# Side-chain changes at a nanobody interface with a TetR family regulator

An arginine on one helix of the target, a TetR family transcriptional regulator from Actinomycetota, met the starting nanobody through a salt bridge, a hydrogen bond and packing all at once. All structures and effects on binding described here were computed, not measured.

Target sequence: MSHQDDPNPAAASPAEADPADPAGDAVLRGLLAEPSGTASGPQADRILDAALDLFTAFGPRRTTMDDVARTSGLGRATVYRRFPGKNELVTGVLLREARRFFDELDRSVAAFDTLEERLVEGFVTTLRISREQRLLNRLMVLEPDVLLPHATGRAGPLLAAARGYLARRLRAAQRQGDAGDFDPEVVAEILVRLTQSLLLTPAGLIPLDDEGARAFARRYLVPVLR

Starting nanobody: QVQLVESGGGLAKPGGSLRLSCVATGTTSKNYIMGWYRQAPGKDRELVAEIFFFGRAFYADSVKGRFTISRDDAKNAVYLQMSDLKSEDTAVYYCNIILVDEVGDEEDVNEYWGQGTRVTVSS

The predicted pose of the binder on its target:
């Protein structure tokens, strides 16, 4: 995804870079930027919708570009013009799902006035979206070689992007007097790594349903902000 | 050879309950995704519910709150508890099990389907 478009008001602005984590900032800016060129528009969305459905049902390995064309109702030439191959299509689907996640996260916390409420509801929303994202859950089982490297050994840029996103919000709250005198980079990393662990290994004692996760965040995560 | 044995289908009245069972035999591989699909006459097969080895379940919107899926890994079994049955639930229900076998550094994904068990909900 090229670094050329400013986000609309509904998405977080990529204008502020965190100089302590330049690689994470670049990935975050790419994830939050609106798509441009051949990867945007109604036809691109039809192709990505078809790909999302097929990847969810059968995985990328078992899905062909012809399957995507047929399912999208578009000609093969049109599909290839917008997504030259399966790797680009997988990347496009994953990037669009990531943008939808951050958009939903922003919307979910926008109604809350305090950092503590935003932390709790952001945590709950992250777990709910992950729990409800059938594609991610099926990729973990069906084609872990597609998803798992980006969640483990190659997770550095994605974790850095998530850390940068959260650290910026924590720092903004500190500037407004709404948060304690903690290191926002460290707290952001703790929260991101905990969330990653819960997503990769959902089984355990920490409740992942909305009410249980909310209670957990209030008891164990909110104190970290003080 | 992997075989899936479904049971528990049959006739029910609206508002009634049925419990479907599916047992996988012929494999020592761990079951990673187990579930139920259904197909009404003239319609495509659709997901009803599935459950992952770590307990997370997904349900079709049409059955949320009425159906519950569960698994018993010691028996290689998956169950569908169907409650508050409606005529729209009439279909052939198919057990689906996806296993991931590790061979060296490769993972081999195998999907298996049962022969189906009929559920009829009639007033």
């Amino acid at each position: 995804m090229s670094h050329q478009d400013d986000p609309n008001p509904a998405a977080a602005s990529p204008a502020e870079a965190d100089p302590a984590d330049p690689a994470g900032d670049a990935v975050l800016r790419g994830l939050l930027a609106e798509p441009s060129g051949t990867a945007s528009g109604p036809q691109a969305d039809r192709i990505l919708d078809a790909a999302l459905d097929l990847f969810t049902a059968f995985g990328p390995r078992r899905t062909t570009m012809d399957d995507v064309a047929r399912t999208s109702g578009l000609g093969r030439a049109t599909v290839y013009r917008r997504f030259p191959g399966k790797n680009e299509l997988v990347t496009g689907v994953l990037l669009r799902e990531a943008r939808r996640f951050f958009d939903e996260l922003d919307r979910s916390v926008a109604a809350f006035d305090t950092l503590e409420e935003r932390l709790v509801e952001g945590f709950v929303t992250t777990l709910r979206i992950s729990r409800e994202q059938r594609l991610l859950n099926r990729l973990m089982v069906l084609e872990p070689d597609v998803l798992l490297p980006h969640a483990t050994g190659r997770a550095g840029p994605l974790l850095a992007a998530a850390r940068g996103y959260l650290a910026r919000r924590l720092r903004a709250a500190q500037r407004q007097g709404d948060a304690g005198d903690f290191d926002p980079e460290v707290v952001a990393e703790i929260l991101v790594r905990l969330t990653q662990s819960l997503l990769l290994t959902p089984a355990g004692l920490i409740p992942l349903d909305d009410e249980g996760a909310r209670a957990f965040a209030r008891r164990y995560l909110v104190p970290v902000l003080r | 050879q992997v075989q899936l044995v479904e049971s528990g289908g049959g006739l029910a009245k609206p508002g009634g309950s049925l419990r479907l069972s599916c047992v996988a035999t012929g494999t020592t591989s761990k079951n990673y995704i187990m579930g139920w699909y259904r197909q009404a006459p003239g319609k495509d097969r659709e997901l009803v519910a599935e459950i992952f080895f770590f307990g997370r379940a997904f349900y079709a919107d049409s059955v949320k709150g009425r159906f519950t899926i569960s698994r018993d890994d010691a028996k290689n079994a998956v169950y569908l508890q169907m409650s508050d049955l409606k005529s729209e639930d009439t279909a052939v229900y198919y057990c689906n099990i996806i296993l991931v076998d590790e061979v060296g550094d490769e993972e081999d994904v195998n999907e298996y389907w049962g022969q189906g068990t009929r559920v009829t909900v009639s007033s």

Residues were numbered sequentially along each chain, not by an antibody scheme. The arginine, target R134, contacted binder Y37, L47, E50 and F58, while binder I33 and I98 lay on a hydrophobic patch formed by target V141 and L142. Each variant changed the baseline, meaning the best nanobody up to that point.

## CDR2 and the surface around target N137

G55W added a large aromatic side chain at a CDR2 glycine that had no stable target contact. The change was predicted to strengthen binding and was kept. W55 only grazed target R131, but the nanobody shifted, bringing binder F53 onto target M140 and separating binder Y37 from target R134, among other rearrangements. The benefit may have come from this repositioning.

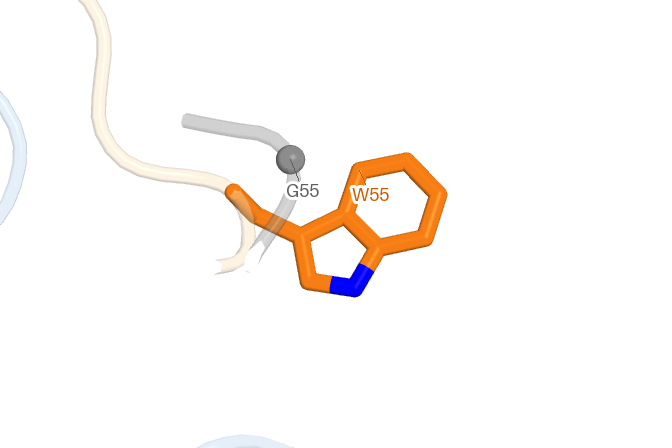
G55W, with the old side chain in gray and the new in orange; target residues, blue in other close-ups, were too distant to draw. Only one of the repeated predictions is pictured each time, with dashes for its possible hydrogen bonds; a bond that most other predictions lack is treated as absent in the text.

R56N replaced an arginine that lay against target R131 and N137 and hydrogen-bonded to N137 and the backbone of S130 and L199. Predicted binding strengthened, and the variant became the baseline. N56 kept the R131 and N137 contacts but lost the backbone bonds. A short, neutral amide may have suited the neighborhood of R131 better than another positive charge.

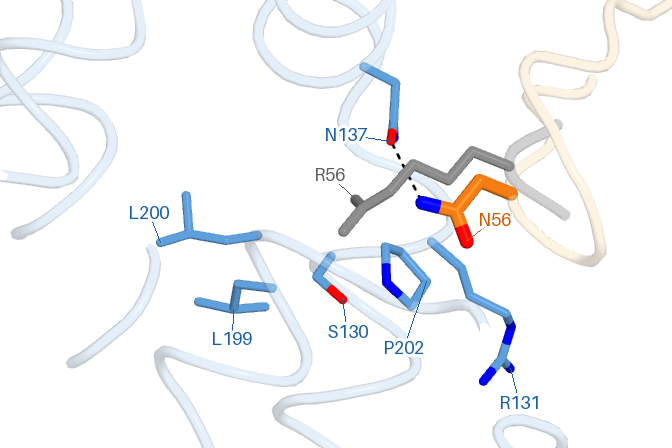
R56N with target S130, R131, N137 and L199.

F52M exchanged a ring resting on target R134, N137 and R138 for a flexible chain. This was predicted to weaken binding greatly, so F52 stayed. The variant could not be placed reliably on the target, suggesting that a flat, rigid ring helped to seat CDR2.

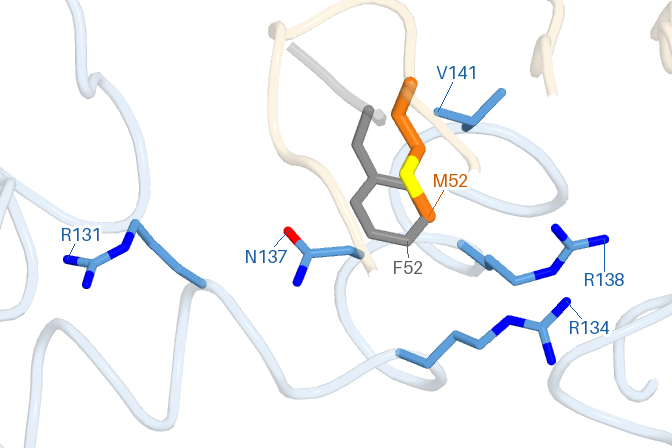
F52M with target R134, N137, R138 and V141.

F54I/V100I altered a CDR2 contact with target A203 and a CDR3 contact with target L142. Predicted binding was essentially unchanged, and neither change was kept. I54 had no stable contact, whereas I100 remained on L142. The individual effects could not be separated.

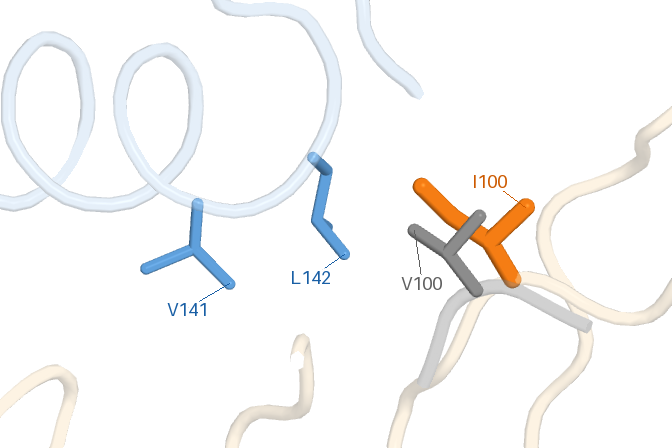
V100I with target V141 and L142.

## The hydrophobic patch and the surrounding binder loops

V109I lengthened a CDR3 residue whose backbone hydrogen-bonded to target R62. The change was predicted to strengthen binding and entered the baseline. I109 packed against target R62, L142 and E143, so the extra carbon probably filled space at the edge of the patch.

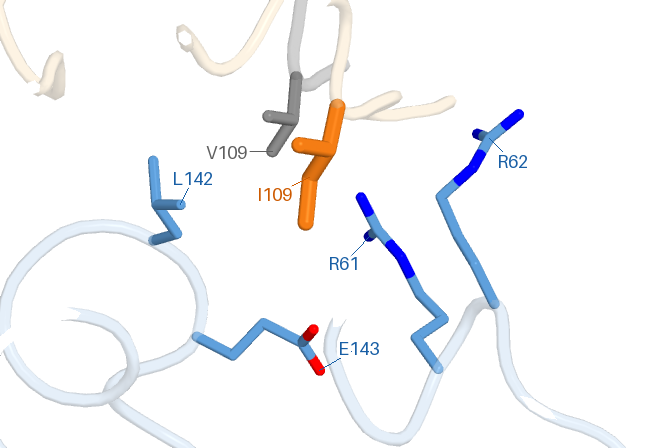
V109I with target R61, R62, L142 and E143.

In CDR1, Y32K replaced a tyrosine that only brushed target V141. It made no appreciable difference to predicted binding and was set aside. K32 touched V141 just as lightly, consistent with a peripheral position.

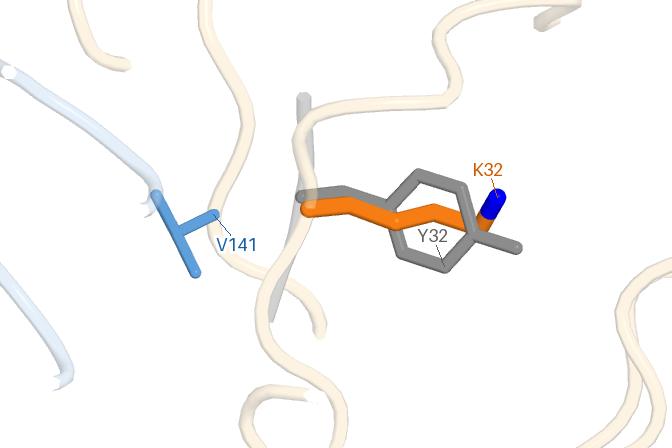
Y32K with target V141.

W55Y reduced the size of the CDR2 ring, which by then rested on target R131 and L208. Computed binding stayed about level, and W55 was retained. Y55 merely skimmed R131, suggesting that the broader packing of tryptophan contributed little.

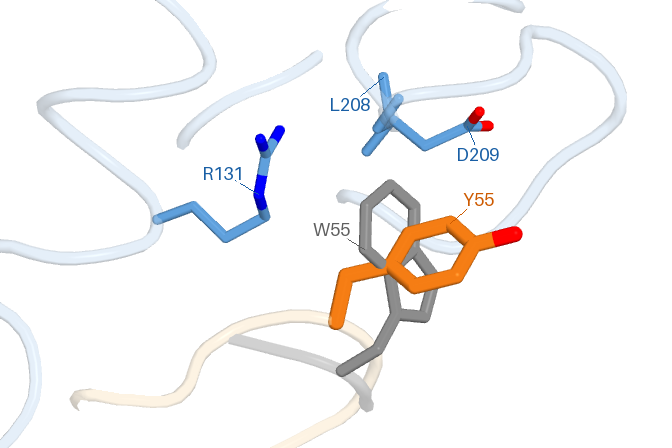
W55Y with target R131, L208 and D209.

I33V/F52K shortened a CDR1 residue lying on target R138, V141 and L142 and replaced the ring against target R134, N137 and R138. The pair was predicted to weaken binding sharply and was discarded. No dependable arrangement of the complex emerged. Lysine may have been repelled by the two arginines, although neither change was tested alone.

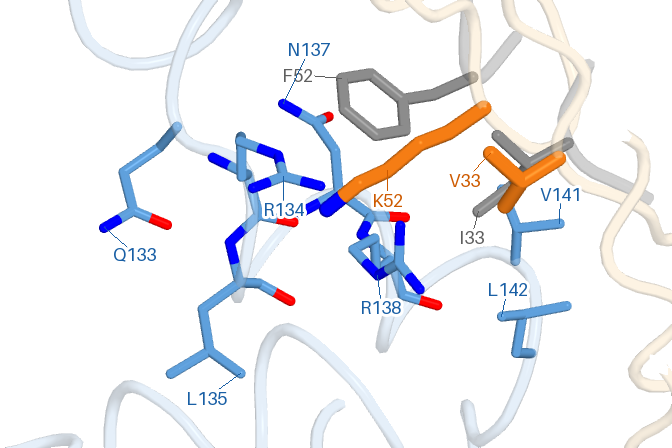
I33V/F52K laid onto the earlier design's pose, with target R134, N137, R138, V141 and L142.

I109L moved the branch point of the side chain contacting target R62, L142 and E143. Predicted binding weakened, and isoleucine stayed. L109 still reached R62 and L142 but traded E143 for the target's own F58. Because the two residues are isomers, shape was the likely cause.

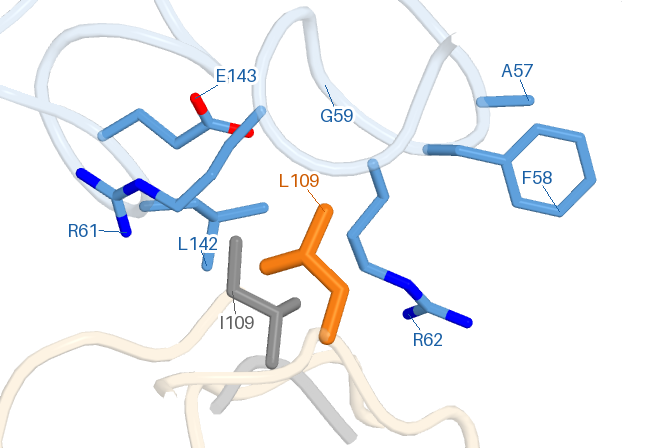
I109L with target F58, R62, L142 and E143.

F52Y/F58Y added hydroxyls to two binder rings, the first against target R134, N137 and R138 and the second against R134. Together they were predicted to strengthen binding, and both were carried forward. Y52 packed on N137 and R138, and Y58 on R134. Tyrosine may have suited this polar surface, but no new hydrogen bond explained the gain, and neither change could be credited individually.

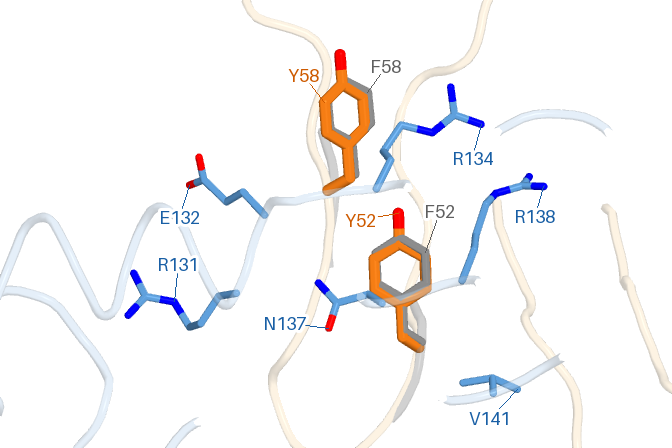
F52Y/F58Y with target R131, R134, N137 and R138.

Y32K was tried on this new baseline, where Y32 still made only glancing contact with target V141. Predicted binding held steady, and the change was not adopted. Lysine again sat at the fringe of V141, apparently too far out to matter.

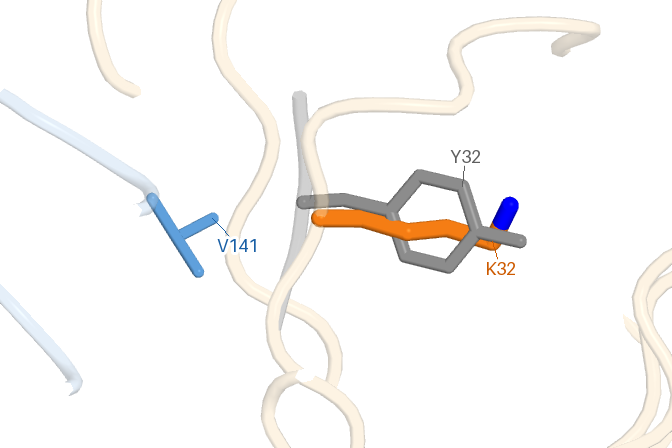
Y32K beside target V141.

I33D put a carboxylate in place of the hydrocarbon packed against target R138, V141 and L142. A large weakening of binding was predicted, so I33 remained. The complex could not be modelled with confidence. Burying a charge against V141 and L142 probably cost more than any attraction to R138 could repay.

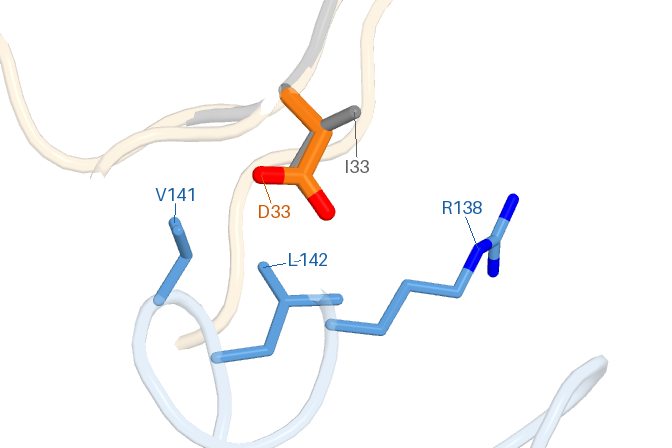
I33D laid onto the earlier design's pose, with target R138, V141 and L142.

## The flanks near target R62 and P202

D108E extended a CDR3 aspartate that formed a salt bridge with target R62. The predicted effect on binding was negligible, and D108 was kept. E108 had no persistent partner, implying that the bridge was worth little, as is common for ion pairs exposed to water.

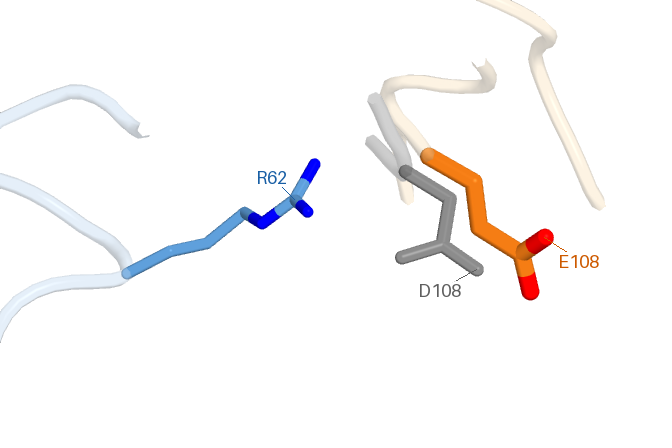
D108E with target R62.

F53N substituted a small amide for a CDR2 ring packed against target N137, M140, V141 and P202. This variant was predicted to strengthen binding and became the baseline. N53 only grazed P202, but binder W55 gained a backbone hydrogen bond to target R131 and packing against R131 and D209. Removing the ring may have let the loop settle more favorably.

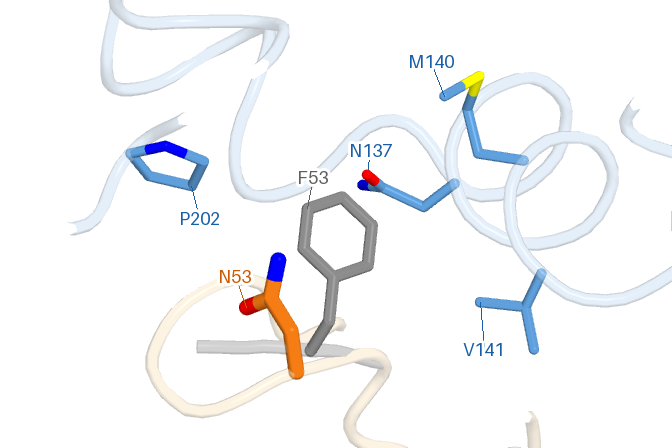
F53N with target N137, M140, V141 and P202.

## The periphery of CDR1 and CDR3

E111D shortened a CDR3 glutamate that lacked any lasting target contact. Modelled binding was much the same, and the baseline stood. D111 also made no stable contact and carried the same charge, which probably accounted for the result.

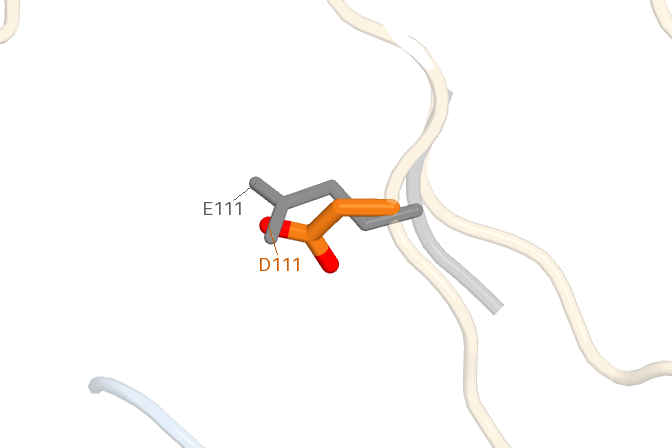
E111D, with no target residue near enough to draw.

Y32K was examined in the N53 background, with the tyrosine still just reaching target V141. Once more predicted binding was about equal, and Y32 stayed. K32 kept the faint contact. Binder F54 lost its packing on target L208, as did binder I109 on target E143, apparently at little cost.

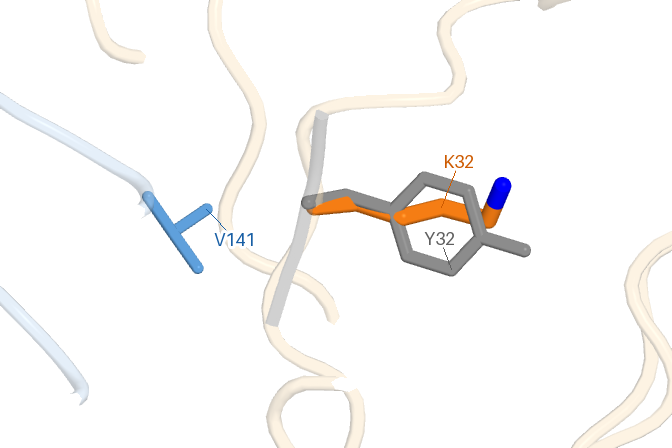
Y32K near target V141.

D108T removed the charge from an aspartate that no longer held a stable target contact. It left predicted binding essentially unaltered and was not retained. T108 found no partner either, supporting the inference that this charge was dispensable.

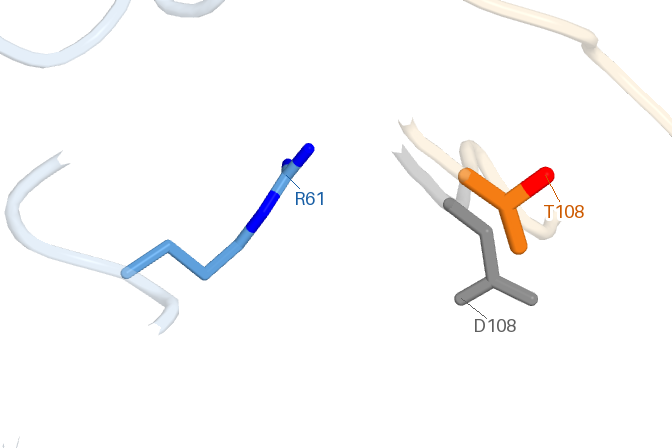
D108T with target R61.

## The interface as a whole

The best design carried F52Y/F53N/G55W/R56N/F58Y/V109I. Together these changes were predicted to strengthen binding greatly over the starting nanobody, and the interface was modelled with confidence.

Final nanobody: QVQLVESGGGLAKPGGSLRLSCVATGTTSKNYIMGWYRQAPGKDRELVAEIYNFWNAYYADSVKGRFTISRDDAKNAVYLQMSDLKSEDTAVYYCNIILVDEVGDEEDINEYWGQGTRVTVSS

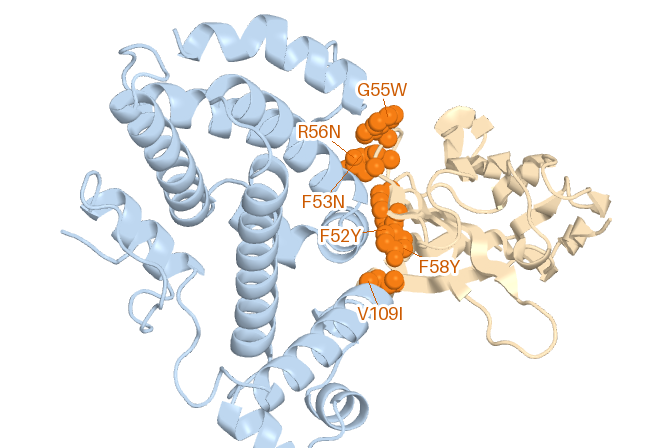
The final complex, with the target in pale blue, the binder in pale orange and side chains that differ from the start as orange spheres.

The predictions favored a binder that met target R134, N137 and R138 with an acid and aromatic rings. Binder E50, which was never varied, formed salt bridges with both arginines, and tyrosines at 52 and 58 were the best pair tried. The target's V141 and L142 called for branched hydrophobic side chains: isoleucine at binder position 33, support from I98 and V100, and isoleucine rather than valine or leucine at 109. Toward target R131 and P202, the preferred CDR2 had a small polar residue at 53, tryptophan or tyrosine at 55, and a neutral amide at 56 to hydrogen-bond with target N137.

The changes to avoid, according to the predictions, were loss of the ring at binder position 52 and a negative charge at 33. Those tried at 32, 108 and 111 offered no predicted advantage.